A minibinder against the respiratory nitrate reductase delta chain

The target was the respiratory nitrate reductase delta chain from Salisediminibacterium, possibly a single domain of it.

Target sequence: MLRKKAIKADTVYSIISYLLQYPSKEITSSIAIIKETIGDMEHPQLYMHFSSFFHWVTDMTEAQWEDHYIQMFDFGKKTNLYISYDLKGEDKERGTVLLNMKQAYQAGGFKVDCGELPDYLPMMLEFCAHAAPEDRKKLIETYFPQIKGIREGLVEAQSGYTFILDALLVTLENDGIRRAA

Starting binder: SRDLLIENPALAVIYFILMFKLEKALESDDDDEDKEKKIEEIEKQLKAVEEEAEKEREEREKRR

The predicted pose of the binder on its target:
């Protein structure tokens, strides 16, 4: 019927934002409820992305997972979670991006009071979870090249975090964000 | 009109999981009694999450 018309996008944005946090036992203790929740969305491709990520995570020791996270997100230029970090150009170009994103969050009715810079991808996804569809669509389409760039860097590094970015891309497409590709 | 919960992402994700479960329960064709009990339990859990989020926001503002 129309059972496949919508992933519950706000839930998935929040899940992805959460899974991009620093490795912890709290995250691994949440695997079962997250898989159940995604499974209830009845979207096999989305479910397989999350399942593949969790398989990859649980196939490592916590120390190995932490080391990988640091390599990708603390030291990686292409894979940095601050999406404007590696903008080619001058420092003022990033400053303009940060101001524009802060203004977009505030225009969406949200206060940014968490101490993170506004170009932090988990913050963008937290905003998308709360925001009106038009507001999250505008934000994501503006910075889609940077999000895709992070995914490409993760693919090159053969990182299991690629599965999370693939899940994000599937979700964006189902959320009506044009050419989430 | 919720604030971003990035400083407590585990609380944020629980909130959205519960909202999804509530939506599924409301769409269910289950018996009215079972449906109402499930909805009441989810709403209770959502209230607890929102109270915890508000408590954390107030404590954060006191530290400013």
């Amino acid at each position: 019927m129309l059972r496949k018309k919508a992933i519950k996008a706000d839930t998935v944005y929040s899940i992805i934002s959460y899974l991009l946090q620093y490795p912890s036992k709290e995250i691994t203790s949440s695997i079962a409820i997250i898989k159940e929740t995604i499974g209830d969305m009845e979207h096999p491709q989305l479910y397989m992305h999350f399942s593949s990520f969790f398989h990859w995570v649980t196939d490592m020791t916590e120390a190995q997972w932490e080391d990988h996270y640091i390599q990708m997100f603390d030291f990686g230029k292409k894979t940095n979670l601050y999406i404007s970090y590696d903008l080619k150009g001058e420092d003022k170009e990033r400053g303009t991006v940060l101001l524009n994103m802060k203004q977009a969050y505030q225009a969406g009715g949200f206060k940014v009071d968490c101490g993170e810079l506004p170009d932090y991808l988990p913050m963008m996804l937290e905003f998308c979870a709360h925001a009106a569809p038009e507001d999250r669509k505008k934000l994501i389409e503006t910075y889609f090249p940077q999000i895709k760039g992070i995914r490409e860097g993760l693919v090159e590094a053969q990182s299991g975090y690629t599965f999370i970015l693939d899940a994000l891309l599937v979700t964006l497409e189902n959320d009506g964000i044009r050419r989430a590709a | 009109s919720r604030d971003l919960l990035i400083e407590n992402p585990a609380l944020a994700v629980i909130y959205f999981i519960l909202m999804f479960k509530l939506e599924k329960a409301l769409e269910s064709d289950d018996d009215d009694e079972d449906k109402e009990k499930k909805i009441e339990e989810i709403e209770k859990q959502l209230k607890a999450v929102e109270e915890e989020a508000e408590k954390e926001r107030e404590e954060r503002e006191k530290r400013r």

All structures and outcomes here were computed by a predictive model, and none was measured experimentally.

Step 1. Changing binder phenylalanine 16 to leucine was predicted to destabilize the complex severely. Phe16, on the first helix, had lain against target Asp10, Thr11, Ser14, Ala129 and His130, with a backbone hydrogen bond to Thr11. Leucine kept only Ser14 and His130, which suggested that a branched aliphatic side chain was a poor stand-in for a flat ring here.

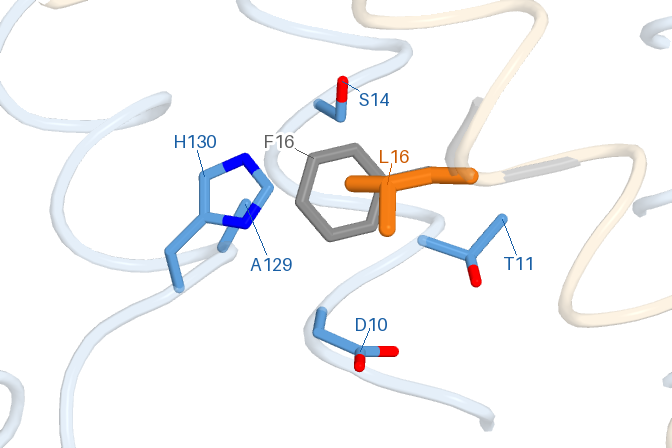
Phenylalanine 16 to leucine near target Thr11, Ser14, Ala129 and His130, with the old side chain gray, the new one orange and target residues blue. The close-ups each come from a single predicted structure, whose polar contacts are dashed; only those that persist from model to model count as bonds in the text.

Step 2. Phenylalanine 16 to histidine ranked about level with the parent, still the starting design, and was not kept. Like leucine, histidine lost target Asp10 and Thr11, but it held Ala129 as well as Ser14 and His130, and hydrogen-bonded to His130. A ring with a polar partner apparently made up for the losses.

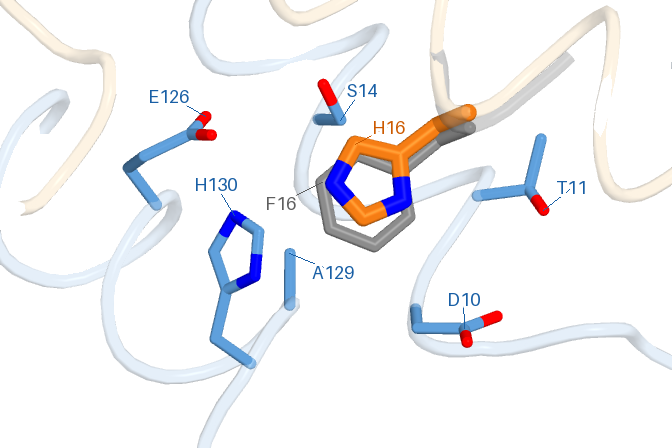
Phenylalanine 16 to histidine, with target Ser14, Ala129 and His130.

Step 3. Leucine 5 to tyrosine together with phenylalanine 20 to leucine scored far below the parent. Leu5, in the binder's N-terminal loop, had made a backbone hydrogen bond to target Glu126, and Phe20 had covered target Lys8, Thr37, Asp40 and Met41. The variant could not be placed reliably on the target, so there were no new contacts to interpret, and neither substitution could be singled out.

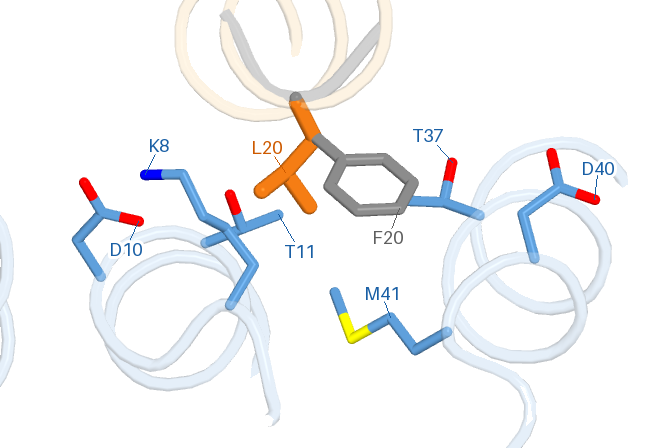
Phenylalanine 20 to leucine, overlaid on the parent's pose, with target Lys8, Thr37, Asp40 and Met41.

Step 4. With leucine 4 to tyrosine and isoleucine 6 to leucine, predicted affinity rose, and this design became the parent. Position 4 left target Phe110, Glu126 and Phe127 for Lys111 and Asp113, while binder Leu5 gained Tyr105 and Phe110. Leu6 kept the isoleucine's contacts with target Cys114 and Pro122, added Tyr120, Met123 and Glu126, and made a backbone hydrogen bond to Glu126. Binder Asp3 also paired its backbone with that of target Lys111. The whole loop seemed to have settled more snugly onto this largely nonpolar patch, though the gain could not be assigned to either substitution alone.

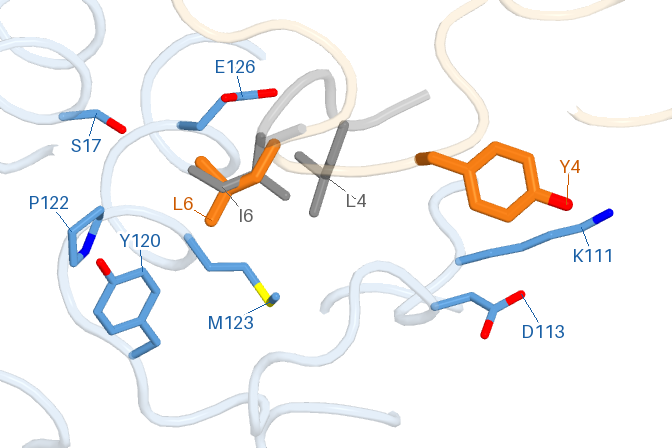
Isoleucine 6 to leucine and leucine 4 to tyrosine, with target Lys111, Asp113, Tyr120, Pro122, Met123 and Glu126.

Step 5. Leucine 6 to lysine was computed to be unfavorable. The backbone hydrogen bond to target Glu126 survived, but the packing against Cys114, Tyr120, Pro122, Met123 and Glu126 did not. Lysine formed no salt bridge in return, so the site appeared to need a nonpolar side chain despite the nearby acid.

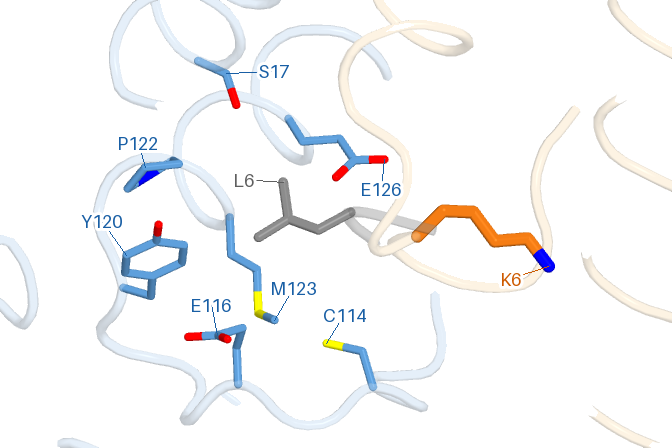
Leucine 6 to lysine, with target Cys114, Tyr120, Pro122, Met123 and Glu126.

Step 6. Proline 9 to glutamate, combined with phenylalanine 16 to histidine, ranked lower than the parent. Glu9, early in the first helix, kept the proline's contact with target Gln21 and hydrogen-bonded to Ser17, but brought its negative charge close to Glu126. Binder Ala10 also lost target Tyr18. His16 again gave up Asp10 and bonded to His130. Since histidine had been tolerated in the earlier parent, the glutamate was the likelier cause, although it was never tested alone.

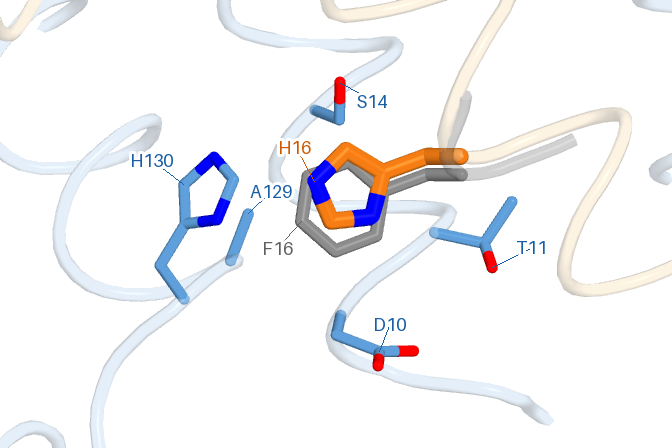
Phenylalanine 16 to histidine, with target Thr11, Ser14, Ala129 and His130.

Step 7. Predicted affinity fell with leucine 5 to alanine plus valine 13 to leucine. Leu5 had nestled among target Tyr105, Phe110, Met123, Glu126 and Phe127, whereas alanine only grazed Glu126, and the loop's backbone hydrogen bonds to Lys111 and Glu126 disappeared. On the helix, Leu13 kept the valine's contacts with target Ile15 and Tyr18 and added Ile34. The contacts pointed to the loss of a loop anchor, but the two effects were not separated.

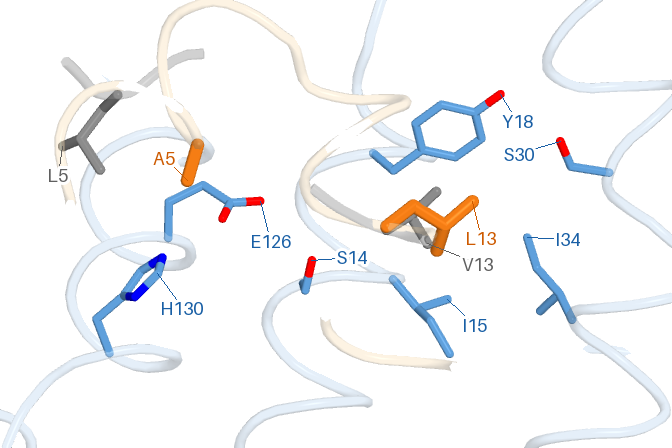
Leucine 5 to alanine and valine 13 to leucine, with the parent overlaid on the new pose and target Ile15, Tyr18, Ile34 and Glu126 drawn.

Step 8. Alanine 12 to tyrosine with phenylalanine 16 to threonine was predicted to destabilize the complex. Tyr12 pressed against target Ser14 and Glu126, which alanine had only brushed. Thr16 touched Thr11 and hydrogen-bonded to Ser14, but no longer reached Asp10, Ala129 or His130. This fitted a preference for a ring at position 16, though the bulk of Tyr12 may also have contributed.

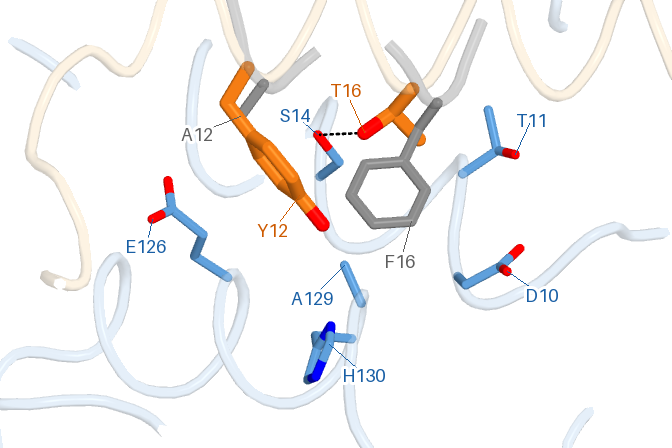
Phenylalanine 16 to threonine and alanine 12 to tyrosine, with target Thr11, Ser14, Glu126, Ala129 and His130.

Step 9. Tyrosine 4 to lysine left predicted affinity essentially unchanged, and the tyrosine stayed. Packing against target Lys111 and Asp113 gave way to a salt bridge with Asp113. These charged neighbors seemed to accept either kind of interaction.

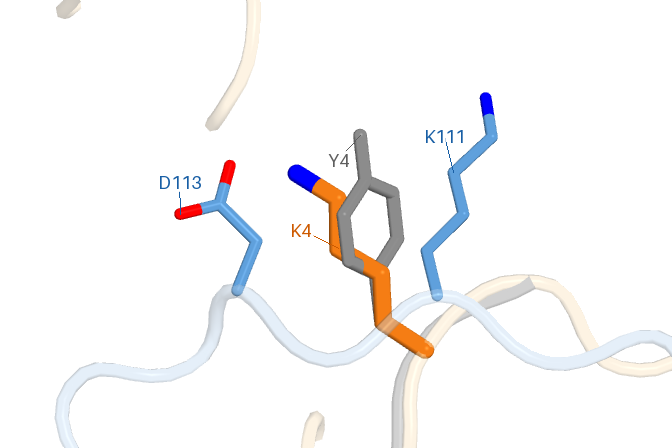
Tyrosine 4 to lysine, with target Lys111 and Asp113.

Step 10. Valine 13 to methionine was predicted to stabilize the complex, and the variant became the parent. Methionine kept target Ile15 and Tyr18 and extended to Ser14 and Ile34. Nearby, binder Ala12 closed on target Glu126, and binder Ile17 on target Ile15. The longer, flexible side chain probably filled hydrophobic space that valine had left open. Leucine had also reached Ile34 in step 7, where any benefit may have been masked by the loss of Leu5.

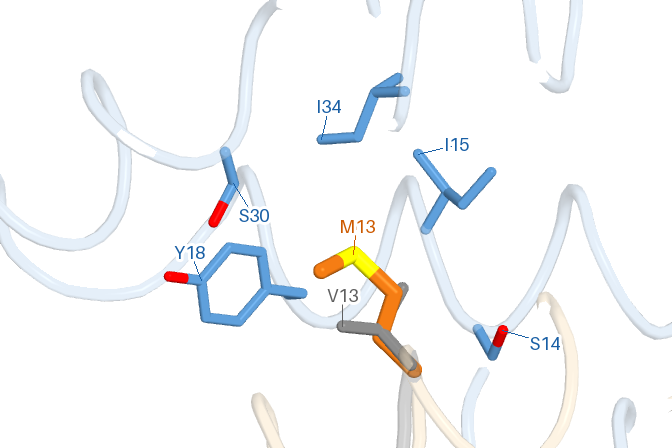
Valine 13 to methionine, with target Ser14, Ile15, Tyr18 and Ile34.

Step 11. Arginine 2 to asparagine was computed to be roughly neutral and was not adopted. This loop position traded target Phe110 and His130 for Lys111, while binder Asp3 picked up Phe110, perhaps compensating.

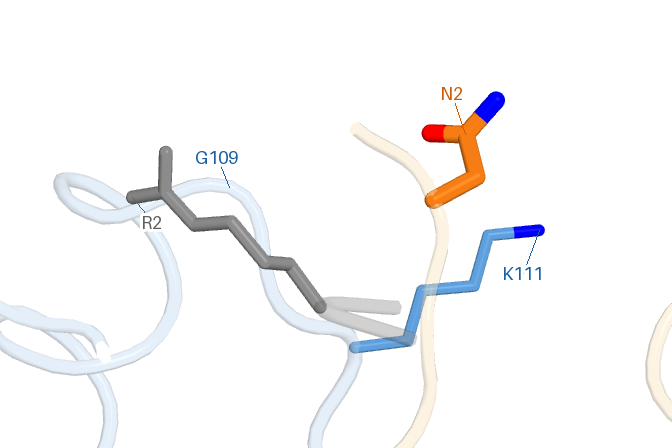
Arginine 2 to asparagine, with the parent overlaid on the new pose and target Gly109 and Lys111 drawn.

Step 12. Phenylalanine 20 to threonine scored below the parent. The ring had spanned target Lys8, Thr37, Asp40 and Met41, and threonine replaced all of this with a hydrogen bond to Thr11. A small polar group evidently could not repay the loss of that broad contact surface.

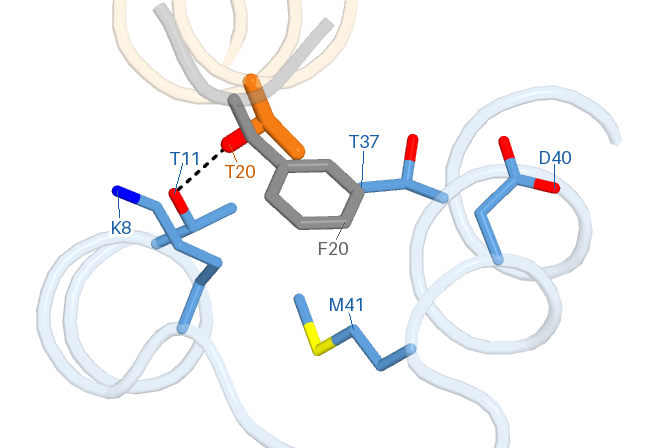
Phenylalanine 20 to threonine, with target Lys8, Thr11, Thr37, Asp40 and Met41.

Step 13. Aspartate 3 to arginine made no appreciable difference to the ranking, so the parent stood. Arginine added a contact with target Phe110 and preserved the hydrogen bond to Lys111. That bond ran between backbones, which may explain why reversing the charge mattered so little.

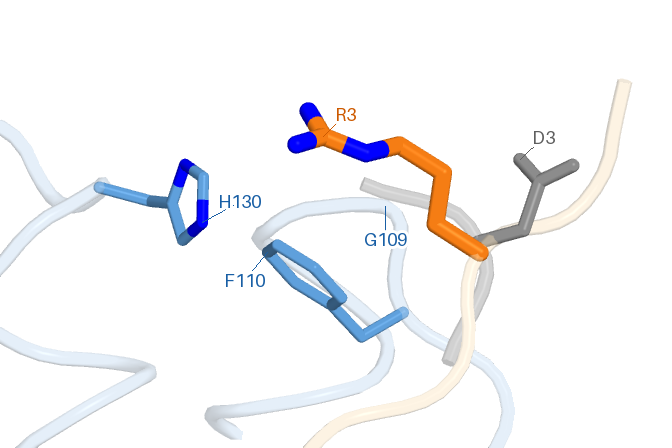
Aspartate 3 to arginine, with target Gly109, Phe110 and His130.

Step 14. Aspartate 3 to arginine paired with arginine 60 to tyrosine scored on a par with the parent, and neither was retained. Arg3 behaved as before. On the binder's second helix, where Arg60 had made no lasting target contact, Tyr60 hydrogen-bonded to target Asp113, and binder Glu61 formed a salt bridge with target Lys111. Such polar pairs may gain little over their interactions with water.

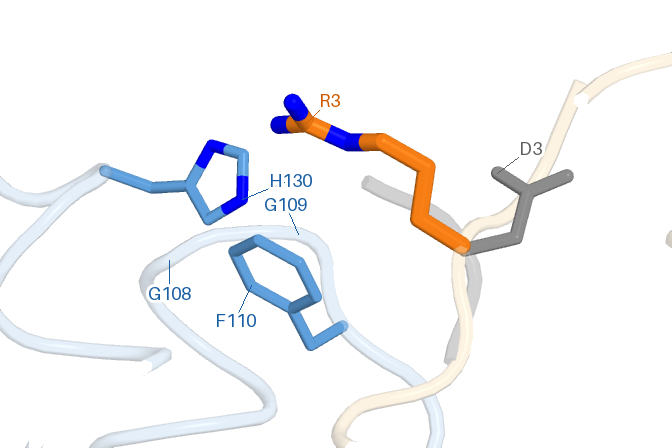
Aspartate 3 to arginine, with target Gly108, Gly109, Phe110 and His130.

Step 15. Lysine 24 to glutamate, on the first helix, had no clear effect on predicted affinity and was set aside. Lysine had only skimmed target Asp40. Glutamate formed a salt bridge with target Lys5 but sat near the like charge of Asp40, and the two effects plausibly canceled.

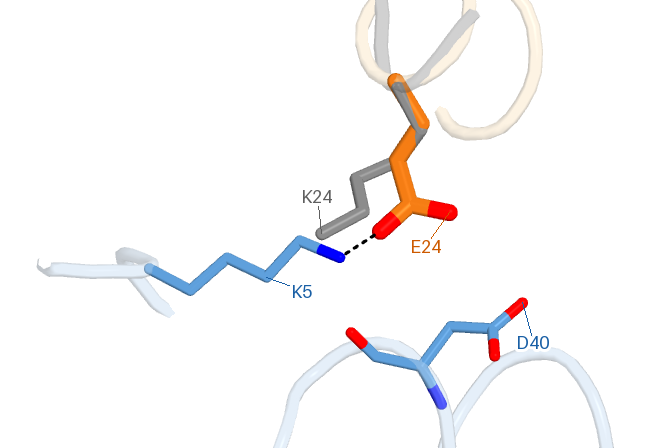
Lysine 24 to glutamate, with target Lys5 and Asp40.

The best design was the one from step 10, carrying Tyr4, Leu6 and Met13. It ranked far higher than the starting binder, and its interface was predicted with confidence.

Final binder: SRDYLLENPALAMIYFILMFKLEKALESDDDDEDKEKKIEEIEKQLKAVEEEAEKEREEREKRR

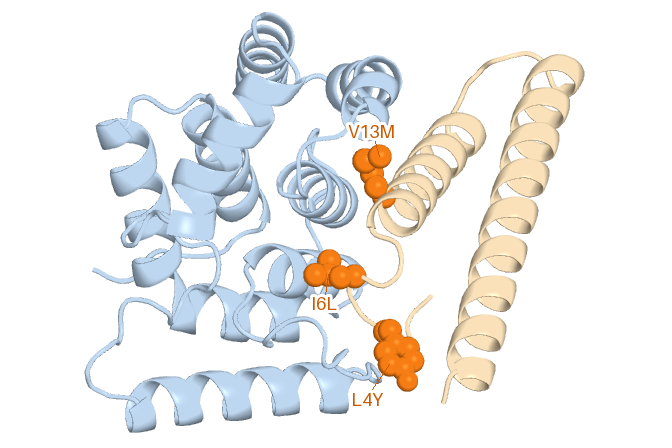
The final complex, with the target pale blue, the binder pale orange and the side chains that differ from the start as orange spheres.

For this target, the predictions favored nonpolar anchors on the binder's N-terminal loop and first helix. In the loop, that meant leucine at position 5 against target Tyr105, Phe110 and Phe127, and leucine at 6 against Tyr120, Pro122 and Met123, supported by backbone hydrogen bonds to Lys111 and Glu126. On the helix, they favored a long hydrophobic side chain at 13 reaching target Ile15, Tyr18 and Ile34, a ring at 16 beside Ala129 and His130, and phenylalanine at 20 over Thr37 and Met41.

They argued against lysine at binder position 6, leucine at 16 and threonine at 20. Less certainly, because these came only in paired substitutions, they disfavored alanine or tyrosine at 5 and an acid at 9 near target Glu126. Positions 2, 3, 4, 24 and 60 tolerated the substitutions tried, but new salt bridges and hydrogen bonds there brought no predicted gain.